# An antibody against the helix and strand of a DUF5818 domain

The surface this binder covers has two main features: a short helix that displays a proline, a histidine and a tryptophan, and a neighbouring strand on which acidic side chains give way to hydrophobic ones. The target is a DUF5818 domain-containing protein from Polymorphobacter, and the binder is an antibody Fv with a heavy and a light chain.

The target sequence: MPCSTHHSLKGRLVATRHGFALDTDSGGRWRLDITDPHAATWLVSKQVVVTGPRAGVDLLEVDMITLPD

The starting design: VH: QVQLVQSGAEVKKPGASVKVSCKASGYTLTYSAVHWVRQAPGQGLEWMGRINPQAGETKYAPRLQDRVTMTRDTSTSTVYMELSSLRSEDTAVYYCASYYRRLLYWGQGTTVTVSS VL: DVVMTQSPLSLPVTLGQPASISCKSSQSVVWSNGKTYLNWFQQRPGQSPRRLIYQVSNRAPGVPDRFSGSGSGTDFTLKISRVEAEDVGVYYCLQITLDPVLFGQGTRLEIK

Predicted starting complex, target first:
């Protein structure tokens, strides 16, 4: 039952002048396309798990953000 | 399948309170806020407020902030809206709505009737 | 406070003809990331609102391609290229960029 379009990435959520991003534990940065920006703001600087389809080299369309554990 | 399921219809007297529940089914509530929206008979949609289901942070419409309280239970993926000091003008259908996978899903609505 | 204004409020249309609904915001609804969180919904009597368009111009899954959205800044438009009987209902614009989240007043589409 593969869903090859879904990624699950763990990292720290950051807000930039160009939108939201995820600084992954591996040191990379993914740009995040977020549908509800007000909801995402309170998660900035927290460790999160972000899931959604990849839409570009470093771009993830966000379906869910959850707190790890 | 993804859906938001609300509690059933309520009939209340003026001055009472009502508490409506909204449970996510087919997914777990996440960072996305759950919005509450109401619609009085023959009227448009009125945003009441939102709650972040993980943090419990709330924002209420200024017209309602003295009477509305939103809470959540993360263990059951359920949020609640409570409206106190009910008046006849609070008679409406109450909807919850939340984003999942870039789309805004709506609950089925809960009819609240306030009458003597 | 932000005001969302729809026009027209009542829109009688002949089957098969185009329809156009305007939504204007009193303030820009562009978020600091450059994106615009402007949505369109359809509601039939006694039903929950149905998703049509998100982020100005993207059709939700299952929405026919006769529905399209456009606009920027403060001015937005929903178009139906050929109105069908099933399109009867009230159409709302919604912005989630600003607090509070606000709907337009609605546009009632009817078949003449």
């Amino acid at each position: 039952m593969p869903c090859s379009t879904h990624h699950s990435l763990k990292g720290r959520l950051v807000a930039t002048r160009h939108g939201f991003a995820l600084d992954t534990d591996s040191g990379g940065r993914w740009r995040l396309d977020i549908t509800d920006p007000h909801a995402a703001t309170w998660l900035v600087s927290k460790q999160v798990v972000v899931t959604g389809p990849r839409a570009g080299v470093d771009l993830l369309e966000v379906d869910m953000i959850t707190l790890p554990d | 399948q993804v859906q938001l399921v609300q509690s059933g219809a309520e009939v209340k007297k003026p001055g009472a309170s009502v508490k409506v529940s909204c449970k996510a089914s087919g997914y777990t509530l996440t960072y996305s806020a759950v919005h509450w929206v109401r619609q009085a008979p023959g009227q448009g949609l009125e945003w009441m407020g939102r709650i972040n289901p993980q943090a419990g942070e709330t924002k209420y419409a200024p017209r309602l902030q003295d009477r509305v309280t939103m809470t959540r239970d993360t263990s059951t993926s359920t949020v609640y809206m409570e409206l106190s000091s009910l008046r006849s003008e609070d008679t409406a259908v109450y909807y919850c709505a939340s984003y999942y996978r870039r789309l805004l899903y709506w609950g089925q609505g809960t009819t609240v009737t306030v009458s003597s | 406070d932000v005001v969302m204004t729809q026009s027209p409020l009542s829109l009688p249309v002949t089957l098969g003809q185009p329809a156009s609904i305007s939504c204007k915001s009193s303030q820009s609804v562009v978020w600091s990331n450059g994106k615009t969180y402007l949505n369109w919904f359809q509601q039939r009597p006694g039903q929950s609102p149905r998703r049509l368009i998100y982020q100005v111009s993207n059709r939700a899954p299952g929405v026919p391609d006769r529905f399209s959205g456009s606009g920027s800044g403060t001015d937005f438009t929903l178009k139906i290229s050929r109105v069908e009987a099933e399109d009867v209902g009230v159409y709302y614009c919604l912005q989630i960029t600003l607090d509070p989240v606000l709907f337009g007043q609605g546009t009632r589409l009817e078949i003449k």

All the structures and binding outcomes here come from computation, and none has been measured. Residues are numbered sequentially along each chain, without a standard antibody scheme. Binder residues are called heavy or light, and all others belong to the target. Each trial makes one mutation in the incumbent, the best design so far.

## The loop and strand beside the helix

Does asparagine in place of light Gln55, a CDR-L2 residue that only grazes target Asp33, Ile34 and Thr35, reduce the binder's affinity? No, predicted affinity seems steady, and the starting design remains the incumbent. The shorter amide brushes Thr35 alone. Elsewhere, the backbone of heavy Ala33 gains a hydrogen bond to Asp36, while heavy Arg102 loses one to the backbone of Asp33. The glutamine probably contributes too little for its shortening to matter.

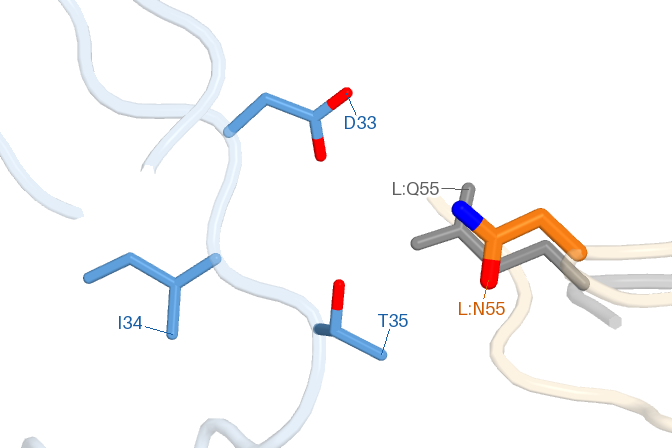
Asparagine in place of light Gln55 near target Asp33, Ile34 and Thr35, with the old side chain gray, the new one orange and the target's residues blue. Dashes in these pictures mark polar contacts in a single prediction; the text counts only contacts that most of the models share.

Heavy Arg101, in CDR-H3, lies against target Asp63, forms a salt bridge with it and hydrogen bonds to His6. With histidine in its place, is predicted binding better, worse or the same? About the same, so the arginine stays. Histidine gives up the salt bridge and the link to His6, but still touches Asp63 and hydrogen bonds to it. A polar partner for that carboxylate may be enough here, even without a full positive charge.

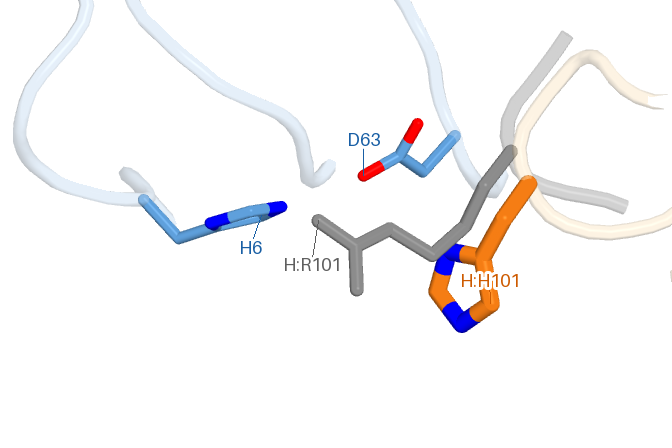
Histidine in place of heavy Arg101, with target His6 and Asp63.

Would you expect lysine in place of heavy Thr30, which rests on target Met64 and Thr66 from CDR-H1, to loosen the hold? No, the modelled hold is essentially unchanged, and the mutation is not kept. Lysine leaves both partners and merely skims Asp69, and heavy Tyr99 loses touch with Thr35. The threonine's packing therefore looks dispensable, and a flexible amine that only approaches an acid seems to add little.

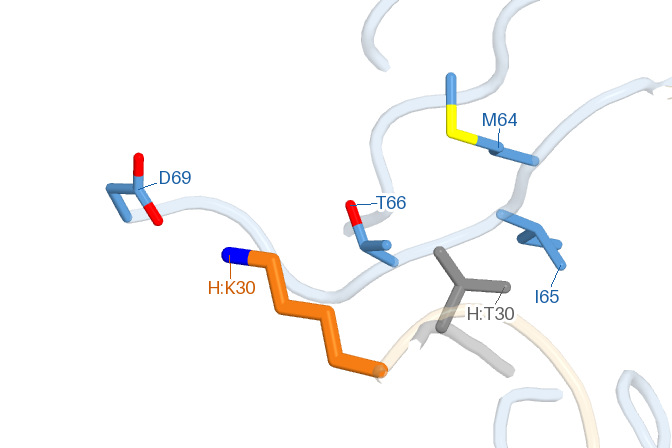
Lysine in place of heavy Thr30, with target Met64, Ile65, Thr66 and Asp69.

## The face of the helix

Heavy Arg50, in CDR-H2, sits against His38 of the target helix. Does predicted binding rise with lysine in its place? No, it falls, and the incumbent stands. The variant has no reliably modelled pose, so there are no new contacts to read. Since lysine keeps the positive charge, charge alone appears insufficient. Arginine's longer reach and flat guanidinium group may be what suit the histidine ring.

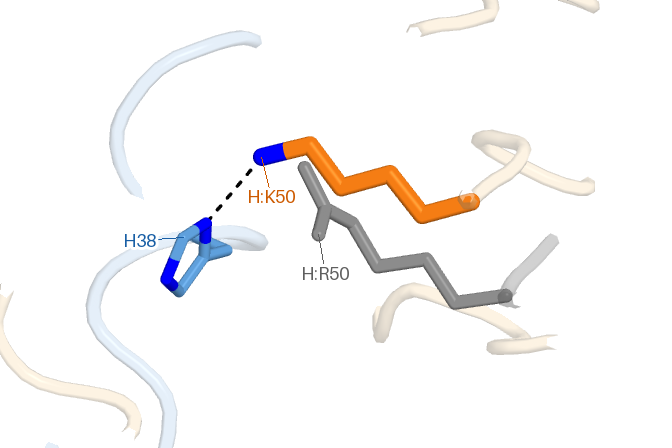
Lysine in place of heavy Arg50, with target His38.

Light Trp31, in CDR-L1, covers target Pro37 and His38. Does tyrosine in its place reduce affinity? No, computed affinity holds about level, and tryptophan remains. Tyrosine keeps Pro37 but lets go of His38, while light Ile96 picks up Asp36. Aromatic faces sit well on proline rings, and the smaller ring probably preserves the useful part of this contact.

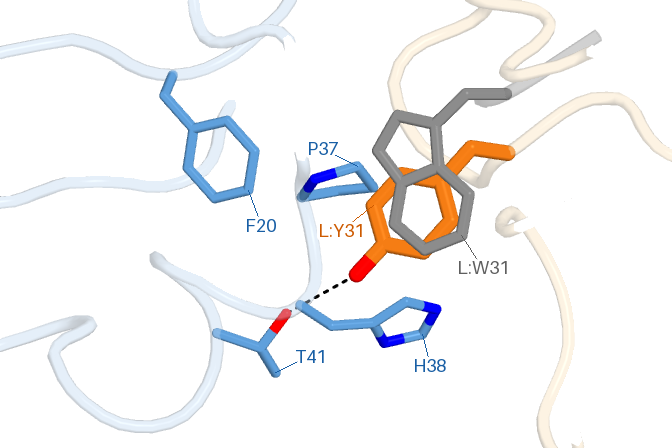
Tyrosine in place of light Trp31, with target Phe20, Pro37, His38 and Thr41.

How does tryptophan in place of heavy Asn52, a CDR-H2 residue touching target Trp42, compare with the incumbent: better, worse or the same? The prediction is about the same, and asparagine stays. The new ring also meets Trp42. Heavy Gln54, however, leaves Trp42 for Thr66 and Leu67, hydrogen bonding to the backbone of the latter. The extra bulk seems to redistribute the loop's contacts without a net benefit.

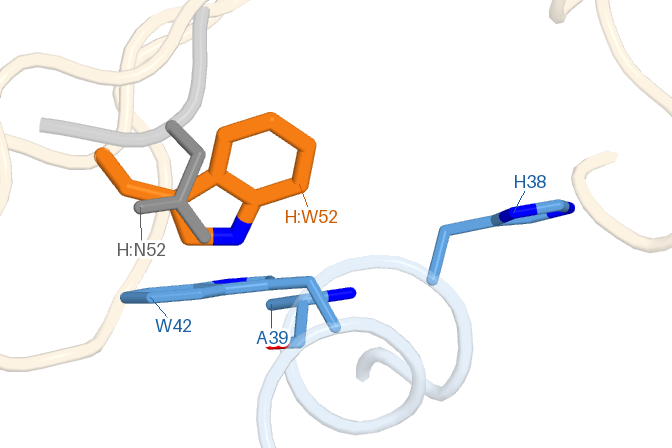
Tryptophan in place of heavy Asn52, with target His38, Ala39 and Trp42.

Return to heavy Arg50 and its contact with target His38. Would you expect tyrosine in its place to loosen the hold? No, it tightens the predicted hold, and this variant becomes the incumbent. Tyrosine lies against His38 and adds a hydrogen bond to Trp42. Heavy Glu57 now reaches Trp42 and light Ile96 settles against His38, although heavy Gln54 loses Trp42 and heavy Tyr99 loses Thr35. Tyrosine shares with arginine a flat group that lysine lacks, which suggests that shape counts for more than charge beside this histidine.

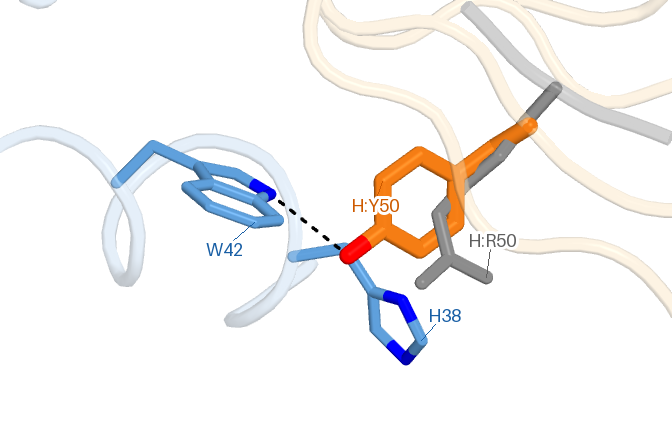
Tyrosine in place of heavy Arg50, with target His38 and Trp42.

Heavy Ala33, in CDR-H1, makes only glancing contact with target Asp36 and Ala39. Does binding rise with valine in its place? No, it stays roughly flat in the model, so alanine is retained. Valine fits against His38 and Ala39, and light Trp31 gains Thr41. There is apparently room for a branched side chain, but the added contact brings no clear reward.

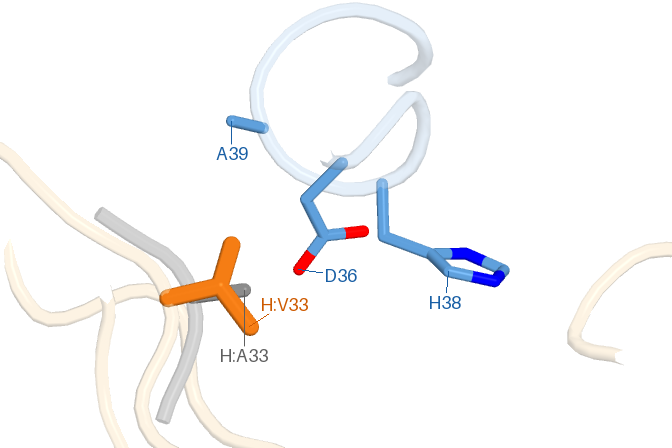
Valine in place of heavy Ala33, with target Asp36, His38 and Ala39.

Does glycine in place of light Pro100, a CDR-L3 residue with no lasting contact with the target, reduce affinity? No, predicted affinity seems to increase, and glycine joins heavy Tyr50 in the incumbent. The glycine itself hardly reaches His38, and the larger changes lie elsewhere. Heavy Asn52 gains a hydrogen bond to the His38 backbone, light Trp31 meets Thr41 and light Arg51 meets Thr35, while light Ile96 loses its backbone hydrogen bond to His38. Proline restricts a backbone and glycine frees it, so the effect is plausibly indirect, letting the loops settle differently around the helix.

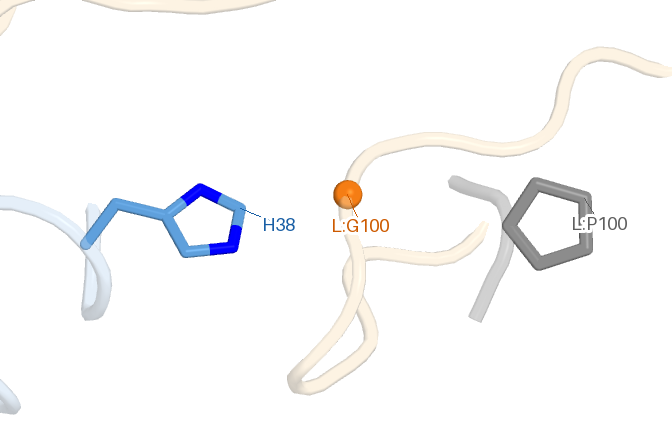
Glycine in place of light Pro100 near target His38, with the old binder superposed on the new pose.

In this incumbent, light Trp31 rests on target Pro37 and Thr41. Is phenylalanine in its place expected to bind better, worse or the same? Better, and it is carried forward. Phenylalanine keeps both partners. Elsewhere, light Asn33 loses a backbone hydrogen bond with His18, light Arg51 leaves Thr35, and light Gln55 loses a hydrogen bond to the Ile34 backbone. These contacts do not explain the gain. A compact, nonpolar ring may fit more comfortably, but tyrosine's neutral result comes from a different incumbent, so we cannot single out its hydroxyl as the difference.

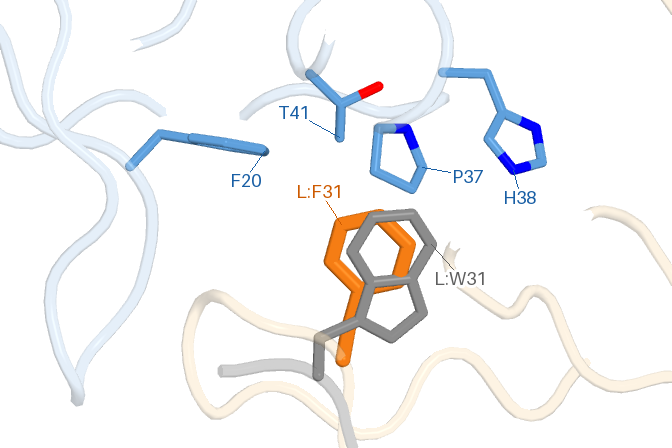
Phenylalanine in place of light Trp31, with target Phe20, Pro37, His38 and Thr41.

Would you expect proline in place of heavy Tyr50, whose contact is now with target His38, to loosen the hold? Yes, the modelled hold loosens greatly, and the mutation is dropped. Proline touches Trp42 and abandons His38. Heavy Asn52 loses its hydrogen bond to the His38 backbone, and heavy Gln54 loses Thr66 and its hydrogen bond to Leu67. New contacts from heavy Ala33 to Trp42 and from light Gln55 to Asp33 do not compensate. Proline offers no long, flat side chain for the histidine, and it may also distort the backbone leading into CDR-H2.

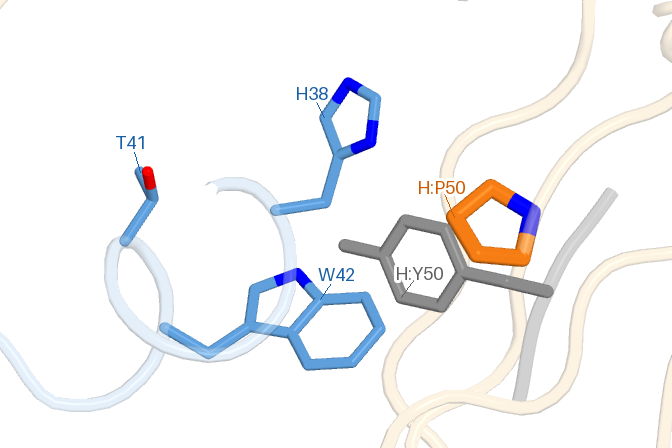
Proline in place of heavy Tyr50, with target His38, Thr41 and Trp42.

## The acidic stretch of the strand

Heavy Arg102, in CDR-H3, now lies along target Glu61 and forms salt bridges with Glu61 and Asp63. Does predicted binding rise with tyrosine in its place? No, it falls sharply, and arginine stays. Tyrosine still touches Glu61, but the salt bridges are gone. A neutral ring probably cannot replace a positive charge between neighbouring carboxylates. Compare heavy position 50, where the same substitution helps in the model, but the partner is a histidine ring.

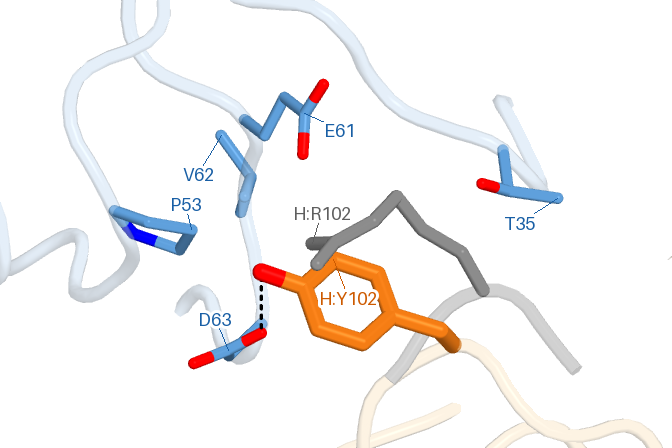
Tyrosine in place of heavy Arg102, with target Thr35, Pro53, Glu61, Val62 and Asp63.

## The binder's side of the helix contact and its surroundings

Does arginine in place of heavy Tyr50, restoring the original residue against target His38, reduce affinity? No, computed affinity seems to increase, and this becomes the incumbent. Arginine now both lies against His38 and hydrogen bonds to it. Heavy Asn52 gains a hydrogen bond to Trp42, while light Ile96 no longer presses on His38. Why should the preference reverse? The light chain now carries Gly100 and Phe31, which may position the helix so that arginine can make a bond it lacks in the starting design. The trials do not show which of those mutations is responsible.

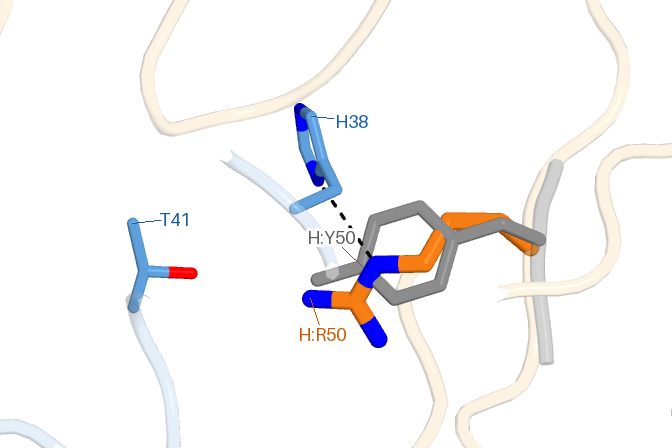
Arginine in place of heavy Tyr50, with target His38 and Thr41.

Light Val101, in CDR-L3, has no persistent contact with the target. Is the variant with tyrosine in its place better, worse or the same? Far worse, by prediction, so valine is kept. Tyrosine just brushes target Asp36, which does little to explain so large a loss. This part of CDR-L3 usually lies near the junction of the heavy and light chains, where a bulky ring might disturb the arrangement of the binding loops.

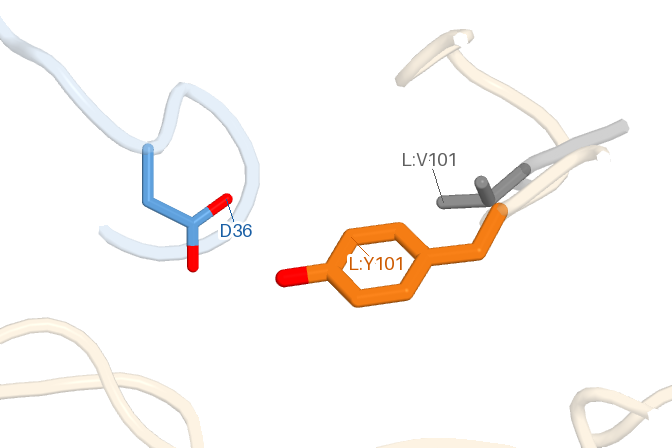
Tyrosine in place of light Val101, with target Asp36.

Would you expect phenylalanine in place of light Tyr54, a framework residue that makes no regular contact with the target, to loosen the hold? No, the predicted hold is much the same, and the incumbent is unchanged. Phenylalanine also stays clear of the target. Removing a hydroxyl that has no target partner, while keeping the ring, probably disturbs little.

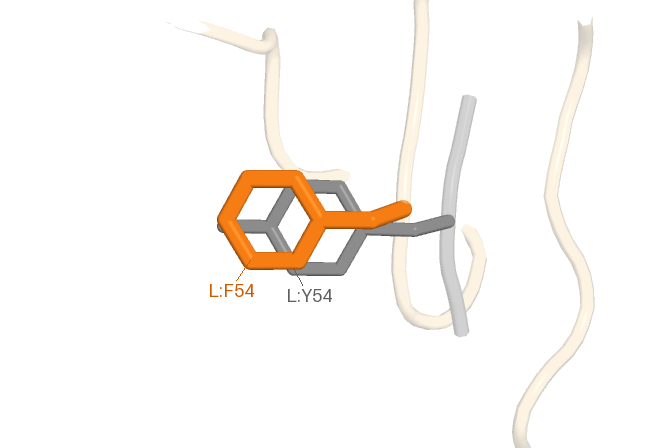
Phenylalanine in place of light Tyr54, with no target residue close enough to be drawn.

## What this target wants

The best design overall differs from the start only by light Phe31 and light Gly100, since heavy position 50 has returned to arginine. It is predicted to bind far better than the start, and its interface is modelled with confidence.

The final design: VH: QVQLVQSGAEVKKPGASVKVSCKASGYTLTYSAVHWVRQAPGQGLEWMGRINPQAGETKYAPRLQDRVTMTRDTSTSTVYMELSSLRSEDTAVYYCASYYRRLLYWGQGTTVTVSS VL: DVVMTQSPLSLPVTLGQPASISCKSSQSVVFSNGKTYLNWFQQRPGQSPRRLIYQVSNRAPGVPDRFSGSGSGTDFTLKISRVEAEDVGVYYCLQITLDGVLFGQGTRLEIK

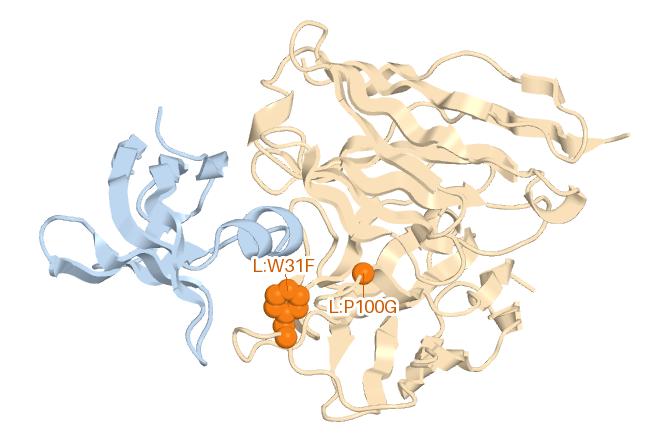
The whole final complex, with the target pale blue, the binder pale orange and the side chains that differ from the start as orange spheres.

At the helix, the predictions favor a long, flat side chain at heavy position 50 against target His38. Arginine is preferred with the final light chain and tyrosine with the original one. They also favor an aromatic ring at light position 31 over Pro37 and Thr41, with phenylalanine ahead of tryptophan, and a flexible glycine at light position 100. In the final model, heavy Asn52, Gln54, Ala55 and Glu57 surround Trp42, heavy His35 hydrogen bonds to Asp36, and the backbone of light Thr97 hydrogen bonds to His38.

At the strand, the predictions favor a positive charge at heavy position 102, where arginine pairs with Glu61 and Asp63. Heavy position 101 tolerates either arginine or histidine as a partner for Asp63. Heavy Tyr31 covers Met64 and Thr66, though no trial tests it.

Extra bulk at heavy positions 33 and 52 brings no predicted gain. The mutations to avoid, by these predictions, are lysine or proline at heavy position 50, a neutral ring in place of heavy Arg102, and a large ring in place of light Val101.